Editing a nanobody against a bacterial protein

The target is a bacterial protein annotated as "Signal peptide prediction".

Target sequence: MSKLIPLSRRILAYIWASPYTLLGVTIGLLLGGQFRWFEGVIEIHSRRIANLLEGLWVPAMALTLGHVVFGHDGDALEMTRVHERVHVRQYERWGPAFVPAYLIYWWLLQRRGQDGYRENPFEIEAYEADTPQWH

Starting nanobody, numbered sequentially along the chain: EVKLVESGGGLVQPGGSLRLSCAASGSKNRVKWMGWYRQTPGKQRDLVADINLYMKGGYGDSVKGRFTISRDNTKNTVYLQMNSLKPEDTAVYYCYGRNPDDEEYWGQGTQVTVSS

Predicted starting complex, target first:
């Protein structure tokens, strides 16, 4: 679906999500990341990035910031690619508001005694796109 | 390459419980999707439960509420806690794994028998 988007809309999406994308590139450079451009997304990994991801409140195999995806290594980036691309599209839709919206859902879910990460609507969307069809 | 090793099967009375384990090993032991299938004589394999890399599990209708799937990504191991077992749950249980690019892995199977 994203491959059918006109170039003008793709440029606008990059601009809309650019605060997060610029932050992601900056973090990648500071942590000595290896950069790969793949299907409209910058994928970055390094040993330092892996350490960062393990130190998060919810340790992660990959993390998306705008059009940047961090992973432990190339294998982790490949394994999480479908899931994290959903997050890229969420950044494109919500722009600067994405992280505030995500955190508001997290907070509301926690107030209801639910898992703010696993039950987050943004994460549910990503799980559903990345669910295997066993047949 | 990935090798799946099952354990925990056996004989149990109706209403009892068993816990199946399946460890992924080998030079590449990270498995994105893991799960359990079962096969009774004369039937096709049925999905029992699956779980993604993010610990989100799904279940077949006949086992919802009775079985719980979980995984430990540091040990690359998936578990199936089977409670309130019925004679209908008697089957060979296979560990299943899948990675991107159509890489599929199967365990050898472990027999679970629920009988008085």

Every structure and outcome here is computed, and none has been confirmed by experiment.

The starting nanobody is the first reference, the best design so far. What does N99E do to its CDR3, where Asn99 only grazes the target's Met79? The variant ranks lower and is set aside. It yields no reliable pose, so there are no new contacts to explain the result.

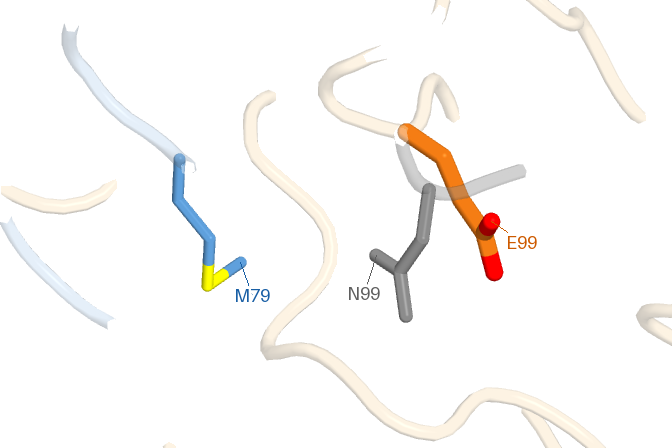
N99E near target Met79, with the old side chain gray, the new one orange and target residues blue. Throughout, dashed lines are the polar contacts of just the one model drawn; a bond that most other predictions lack is treated as absent in the text.

How does K56F+G58Y fare in CDR2, where Lys56 pairs with the target's Glu119 and rests on its Tyr127, while Gly58 has no lasting contact? It brings a large predicted gain and becomes the reference. Phe56 lies against the target's Tyr117, Arg118, Glu123 and Tyr127, and Tyr58 meets its His135. The binder's Trp33 and Asp50 now reach that histidine too. Burying aromatic surface may be worth more than the lost salt bridge, though neither edit can be credited alone.

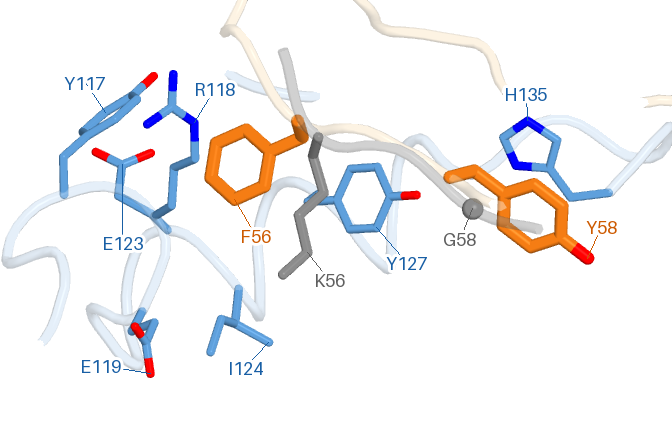
K56F+G58Y with target Tyr117, Arg118, Glu119, Glu123, Tyr127 and His135.

What follows from Y58D+Y96N, when Tyr58 leans on the target's His135 and Tyr96 in CDR3 brushes its Trp134? The ranking hardly moves, and the reference stays. Asp58 still touches His135, Asn96 has no stable partner, and the binder's Asp50 loses its hydrogen bond to Trp134. Neither ring seems essential in this design, although the edits could offset each other.

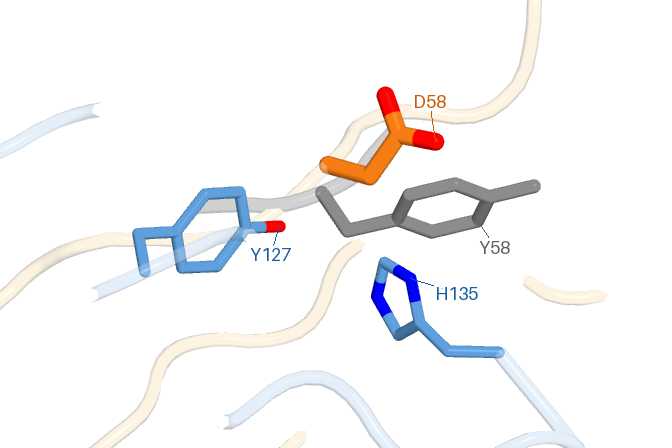
Y58D beside target Tyr127 and His135.

Does D50N matter in CDR2, given that Asp50 hydrogen bonds to the target's Trp134 and His135? The prediction is about the same, so Asp50 is retained. Asn50 gives up those bonds but rests against Trp134, as does the binder's Leu47, and Arg98 in CDR3 reaches the target's Pro132. The new packing may make up for the missing bonds.

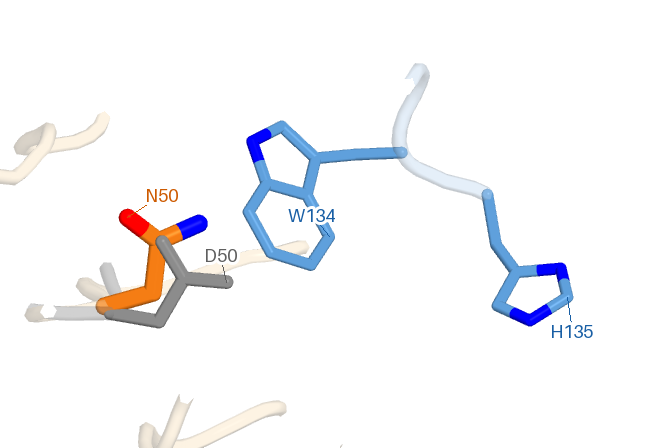
D50N with target Trp134 and His135.

What about P100R, at a CDR3 proline with no consistent hold on the target? This edit is expected to help, and it joins the reference. Arg100 has no consistent partner either, so contacts do not explain the gain. A freer loop or a positive charge near an acidic surface is only a possibility.

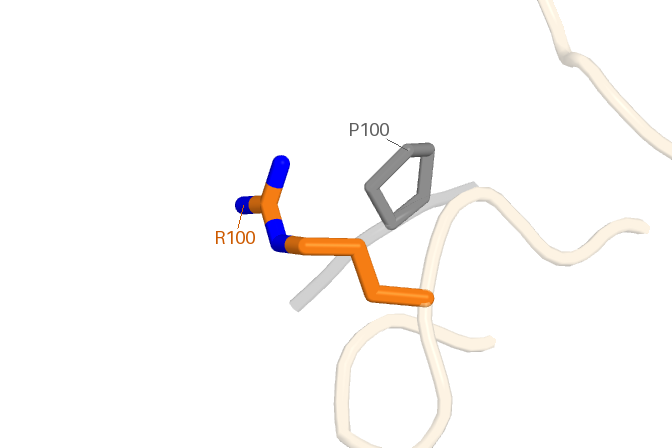
P100R, with no target residue close enough to be drawn.

How does CDR3 respond to Y96L+R98V, where Tyr96 skims the target's Trp134 and Arg98 lies against it? The pair underperforms in silico and is dropped. Val98 still meets Trp134, but Leu96 does not. In CDR1, Lys28 loses its salt bridge to the target's Asp75 and Lys32 its hydrogen bond to the target's Met79 backbone. The shorter side chains may shift the nanobody's seating, with the share of each unknown.

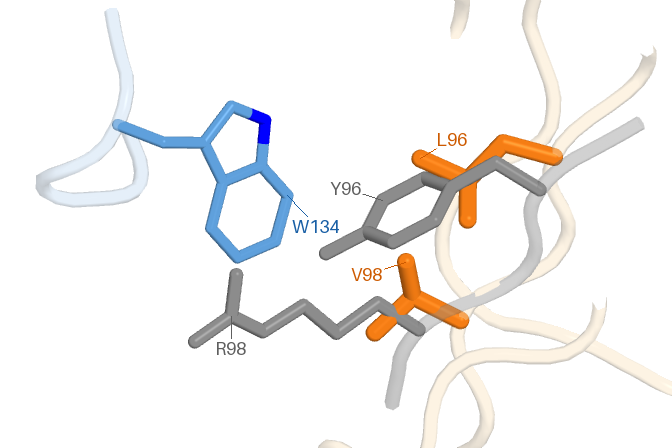
Y96L+R98V beside target Trp134.

What happens with W33F in CDR1, where Trp33 spans the target's Tyr127, Pro132, Trp134 and His135? The result is a predicted loss, and tryptophan stays. Phe33 touches only the target's Thr131 and Pro132, and the binder's Arg98 comes away from Trp134. A single ring is probably too small to bridge the helix bearing Tyr127 and the target's C-terminal tail.

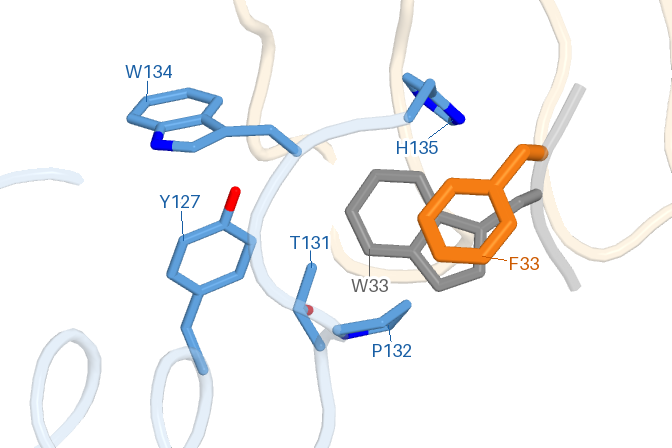
W33F among target Tyr127, Thr131, Pro132, Trp134 and His135.

And W33Q+Y58S, which replaces that same tryptophan along with the tyrosine resting on the target's His135? This variant ranks far lower and is discarded. Gln33 scarcely reaches the target's Pro132 and Trp134, Ser58 makes no lasting contact, and the binder's Asp50 loses its hydrogen bonds to the tail. The earlier trials suggest that position 33 is the more sensitive, but this pair cannot separate the effects.

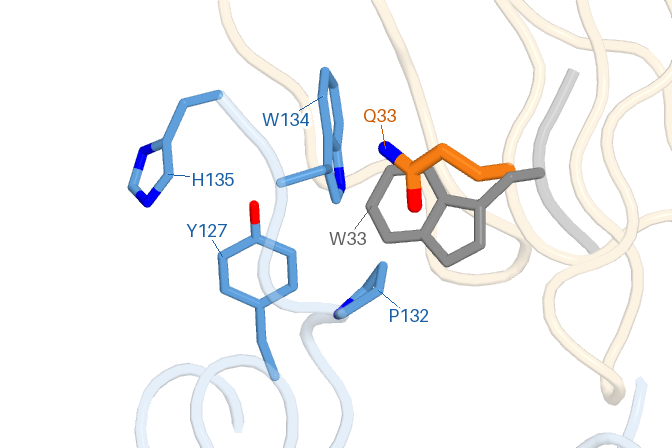
W33Q with target Tyr127, Pro132, Trp134 and His135.

What does L53R do in CDR2, where Leu53 nestles against the target's Met61 and Met79? It is predicted to destabilize the complex greatly, so leucine remains. No trustworthy pose emerges to inspect. A reasonable inference is that a long, charged side chain suits this greasy pair of methionines poorly.

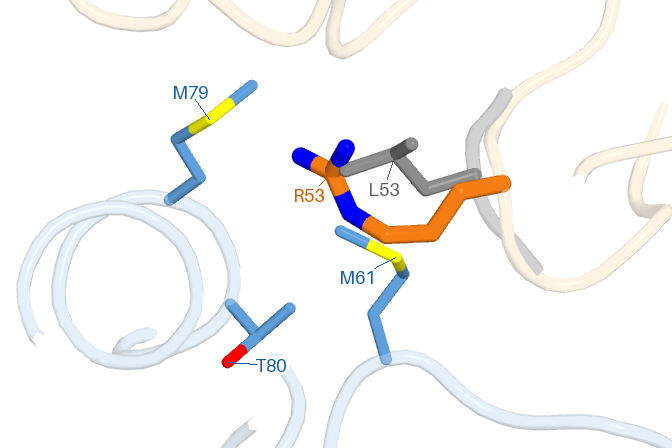
L53R near target Met61, Met79 and Thr80.

How does L53S+M55R compare, changing that leucine on the methionines together with Met55, whose backbone hydrogen bonds to the target's Arg118? It too gives a large predicted loss and is left behind. Ser53 hardly touches the methionines, while Arg55 keeps the backbone bond and adds a hydrogen bond to the target's Pro59 backbone. Lost hydrophobic packing is a plausible cause, though Arg55 may also contribute.

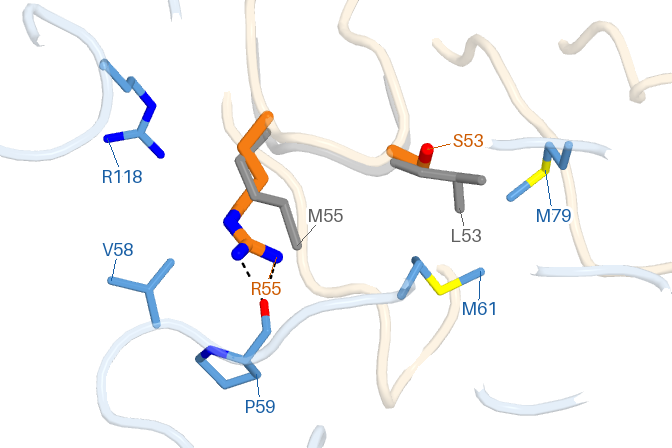
L53S+M55R with target Pro59, Met61, Met79 and Arg118.

What comes of F56W, where Phe56 sits among the target's Tyr117, Arg118, Glu123 and Tyr127? The edit is expected to hurt, and the reference keeps phenylalanine. Trp56 trades Tyr117 for the target's Ile124, and the binder's Tyr54 loses its hydrogen bonds with the target's Thr80 and Tyr117. The larger ring seems to nudge CDR2 out of place.

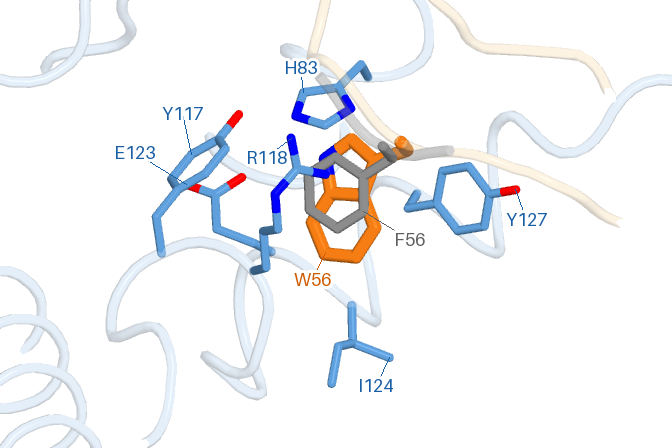
F56W among target Tyr117, Arg118, Glu123, Ile124 and Tyr127.

Where does Y54I lead? In the reference, Tyr54 lies on the target's Thr80 and His83, hydrogen bonds to its Glu84 and Thr80 backbone, and binds its Tyr117 through the binder's main chain. The variant outperforms in silico and becomes the reference. Ile54 keeps only the His83 contact and the main-chain bond, and CDR1 loses its salt bridges to the target's Asp75. However, the binder's Phe56 now reaches His83, and Lys32 settles on the target's Met79. A compact hydrophobic side chain may let its neighbors fit more closely.

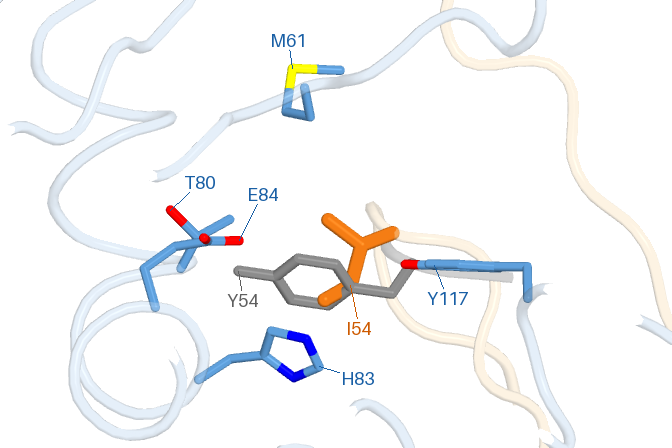
Y54I with target Thr80, His83, Glu84 and Tyr117.

What is the effect of R30Q in CDR1, where Arg30 lies along the target's Met61, Ala76 and Met79 and forms a salt bridge with its Asp73? The design ranks lower, so arginine stays. Gln30 has no salt bridge and only brushes the methionines. Arginine probably serves twice here, packing with its long stem and pairing with its charged tip.

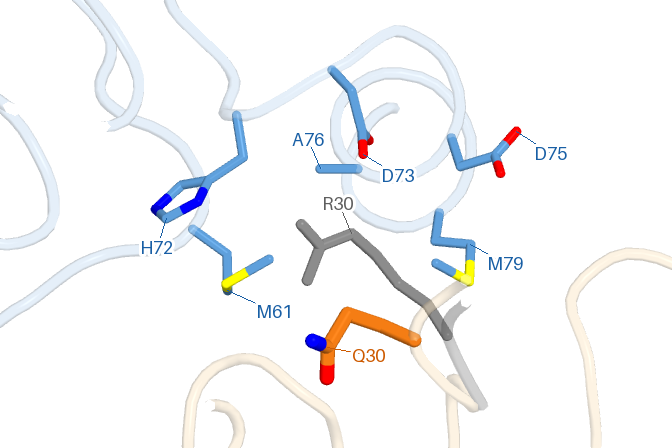
R30Q near target Met61, Asp73, Ala76 and Met79.

Does D101N make a difference in CDR3, where Asp101 lightly touches the target's Gln133 and Trp134? It registers a predicted loss and is not kept. Asn101 has no regular partner, while the binder's Arg30 and Arg100 gain salt bridges to the target's Asp75. These contacts offer no clear explanation.

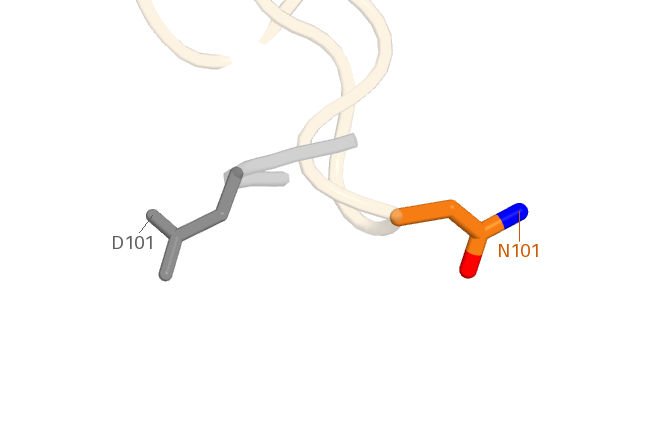
D101N, with the old binder laid onto the new pose and no target residue close enough to be drawn.

What of Y58F, which takes the hydroxyl off the binder ring lying on the target's His135? The two designs rank about level, and Tyr58 remains. Phe58 makes the same contact, so the hydroxyl appears to add little. That agrees with the earlier tolerance of aspartate here.

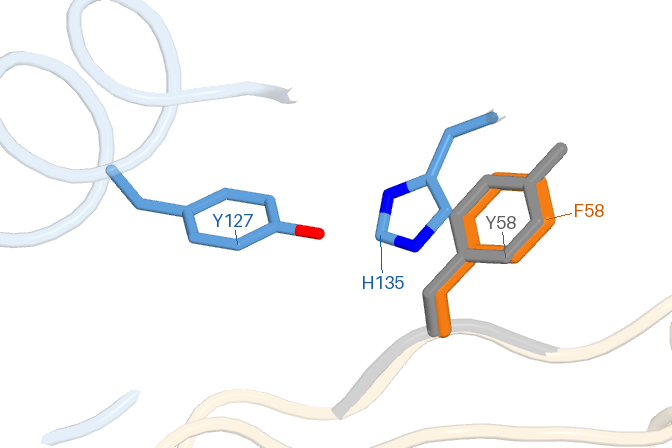
Y58F beside target Tyr127 and His135.

How does L53F do, with Leu53 now resting on the target's Met61, Met79 and Thr80? It underperforms in silico, and leucine is retained. Phe53 keeps those contacts and adds the target's Ala76, but the binder's Lys32 loses its salt bridge to the target's Asp130, and framework Asn73 leaves Met61. Taken with the arginine and serine variants, this suggests that the site needs both hydrophobic character and moderate size.

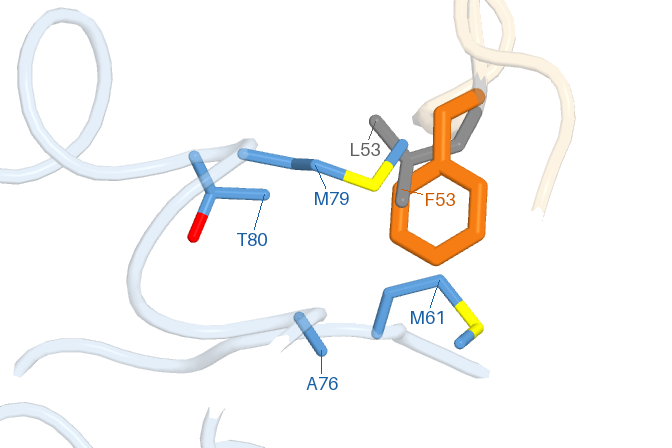
L53F with target Met61, Ala76, Met79 and Thr80.

What does Y96L do alone, now that Tyr96 hydrogen bonds to the target's Trp134? It is expected to hurt and is not adopted. Leu96 has no lasting contact, although the binder's Arg100 reaches the target's Asp75 and Met79. The lost bond may account for this. Asparagine was tolerated here in a paired edit, but in a reference where Tyr96 only grazed the target.

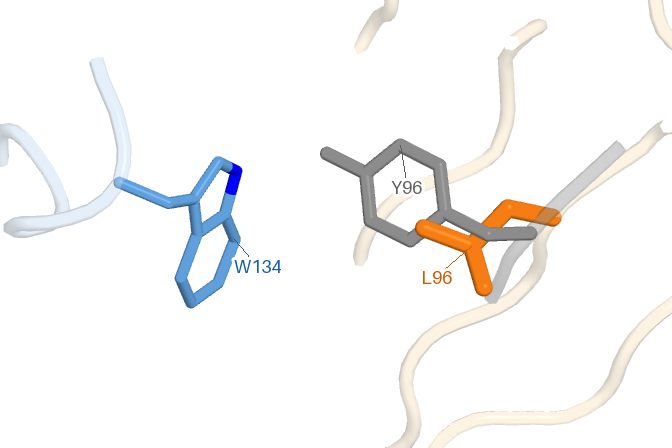
Y96L beside target Trp134.

The best design overall carries K56F+G58Y+Y54I+P100R. It ranks far higher than the starting nanobody, and its interface is predicted with confidence.

Final sequence: EVKLVESGGGLVQPGGSLRLSCAASGSKNRVKWMGWYRQTPGKQRDLVADINLIMFGYYGDSVKGRFTISRDNTKNTVYLQMNSLKPEDTAVYYCYGRNRDDEEYWGQGTQVTVSS

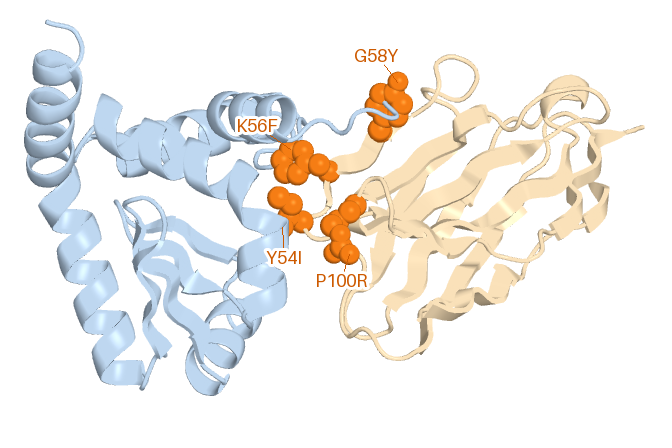
The final complex, with the target pale blue, the binder pale orange and the side chains that differ from the start as orange spheres.

For this target, the predictions favor well-sized hydrophobic side chains in CDR2: leucine at 53 on the target's Met61 and Met79, isoleucine at 54 on its His83, and phenylalanine at 56 between its Tyr117 and Tyr127. In CDR1 they favor tryptophan at 33, joining the target's Tyr127 to its tail, and arginine at 30, reaching across the methionines to its Asp73. In CDR3 they prefer Arg100 and Asp101, for reasons the contacts leave open, and Tyr96 beside the target's Trp134. Binder positions 50 and 58 look more forgiving.

The predictions argue against shrinking the binder's Trp33, neutralizing Arg30, putting glutamate at 99, making position 53 polar or charged, and enlarging the side chains at 53 or 56. Extra salt bridges to the target's Asp75 do not reliably improve the ranking, and a close fit appears to matter more.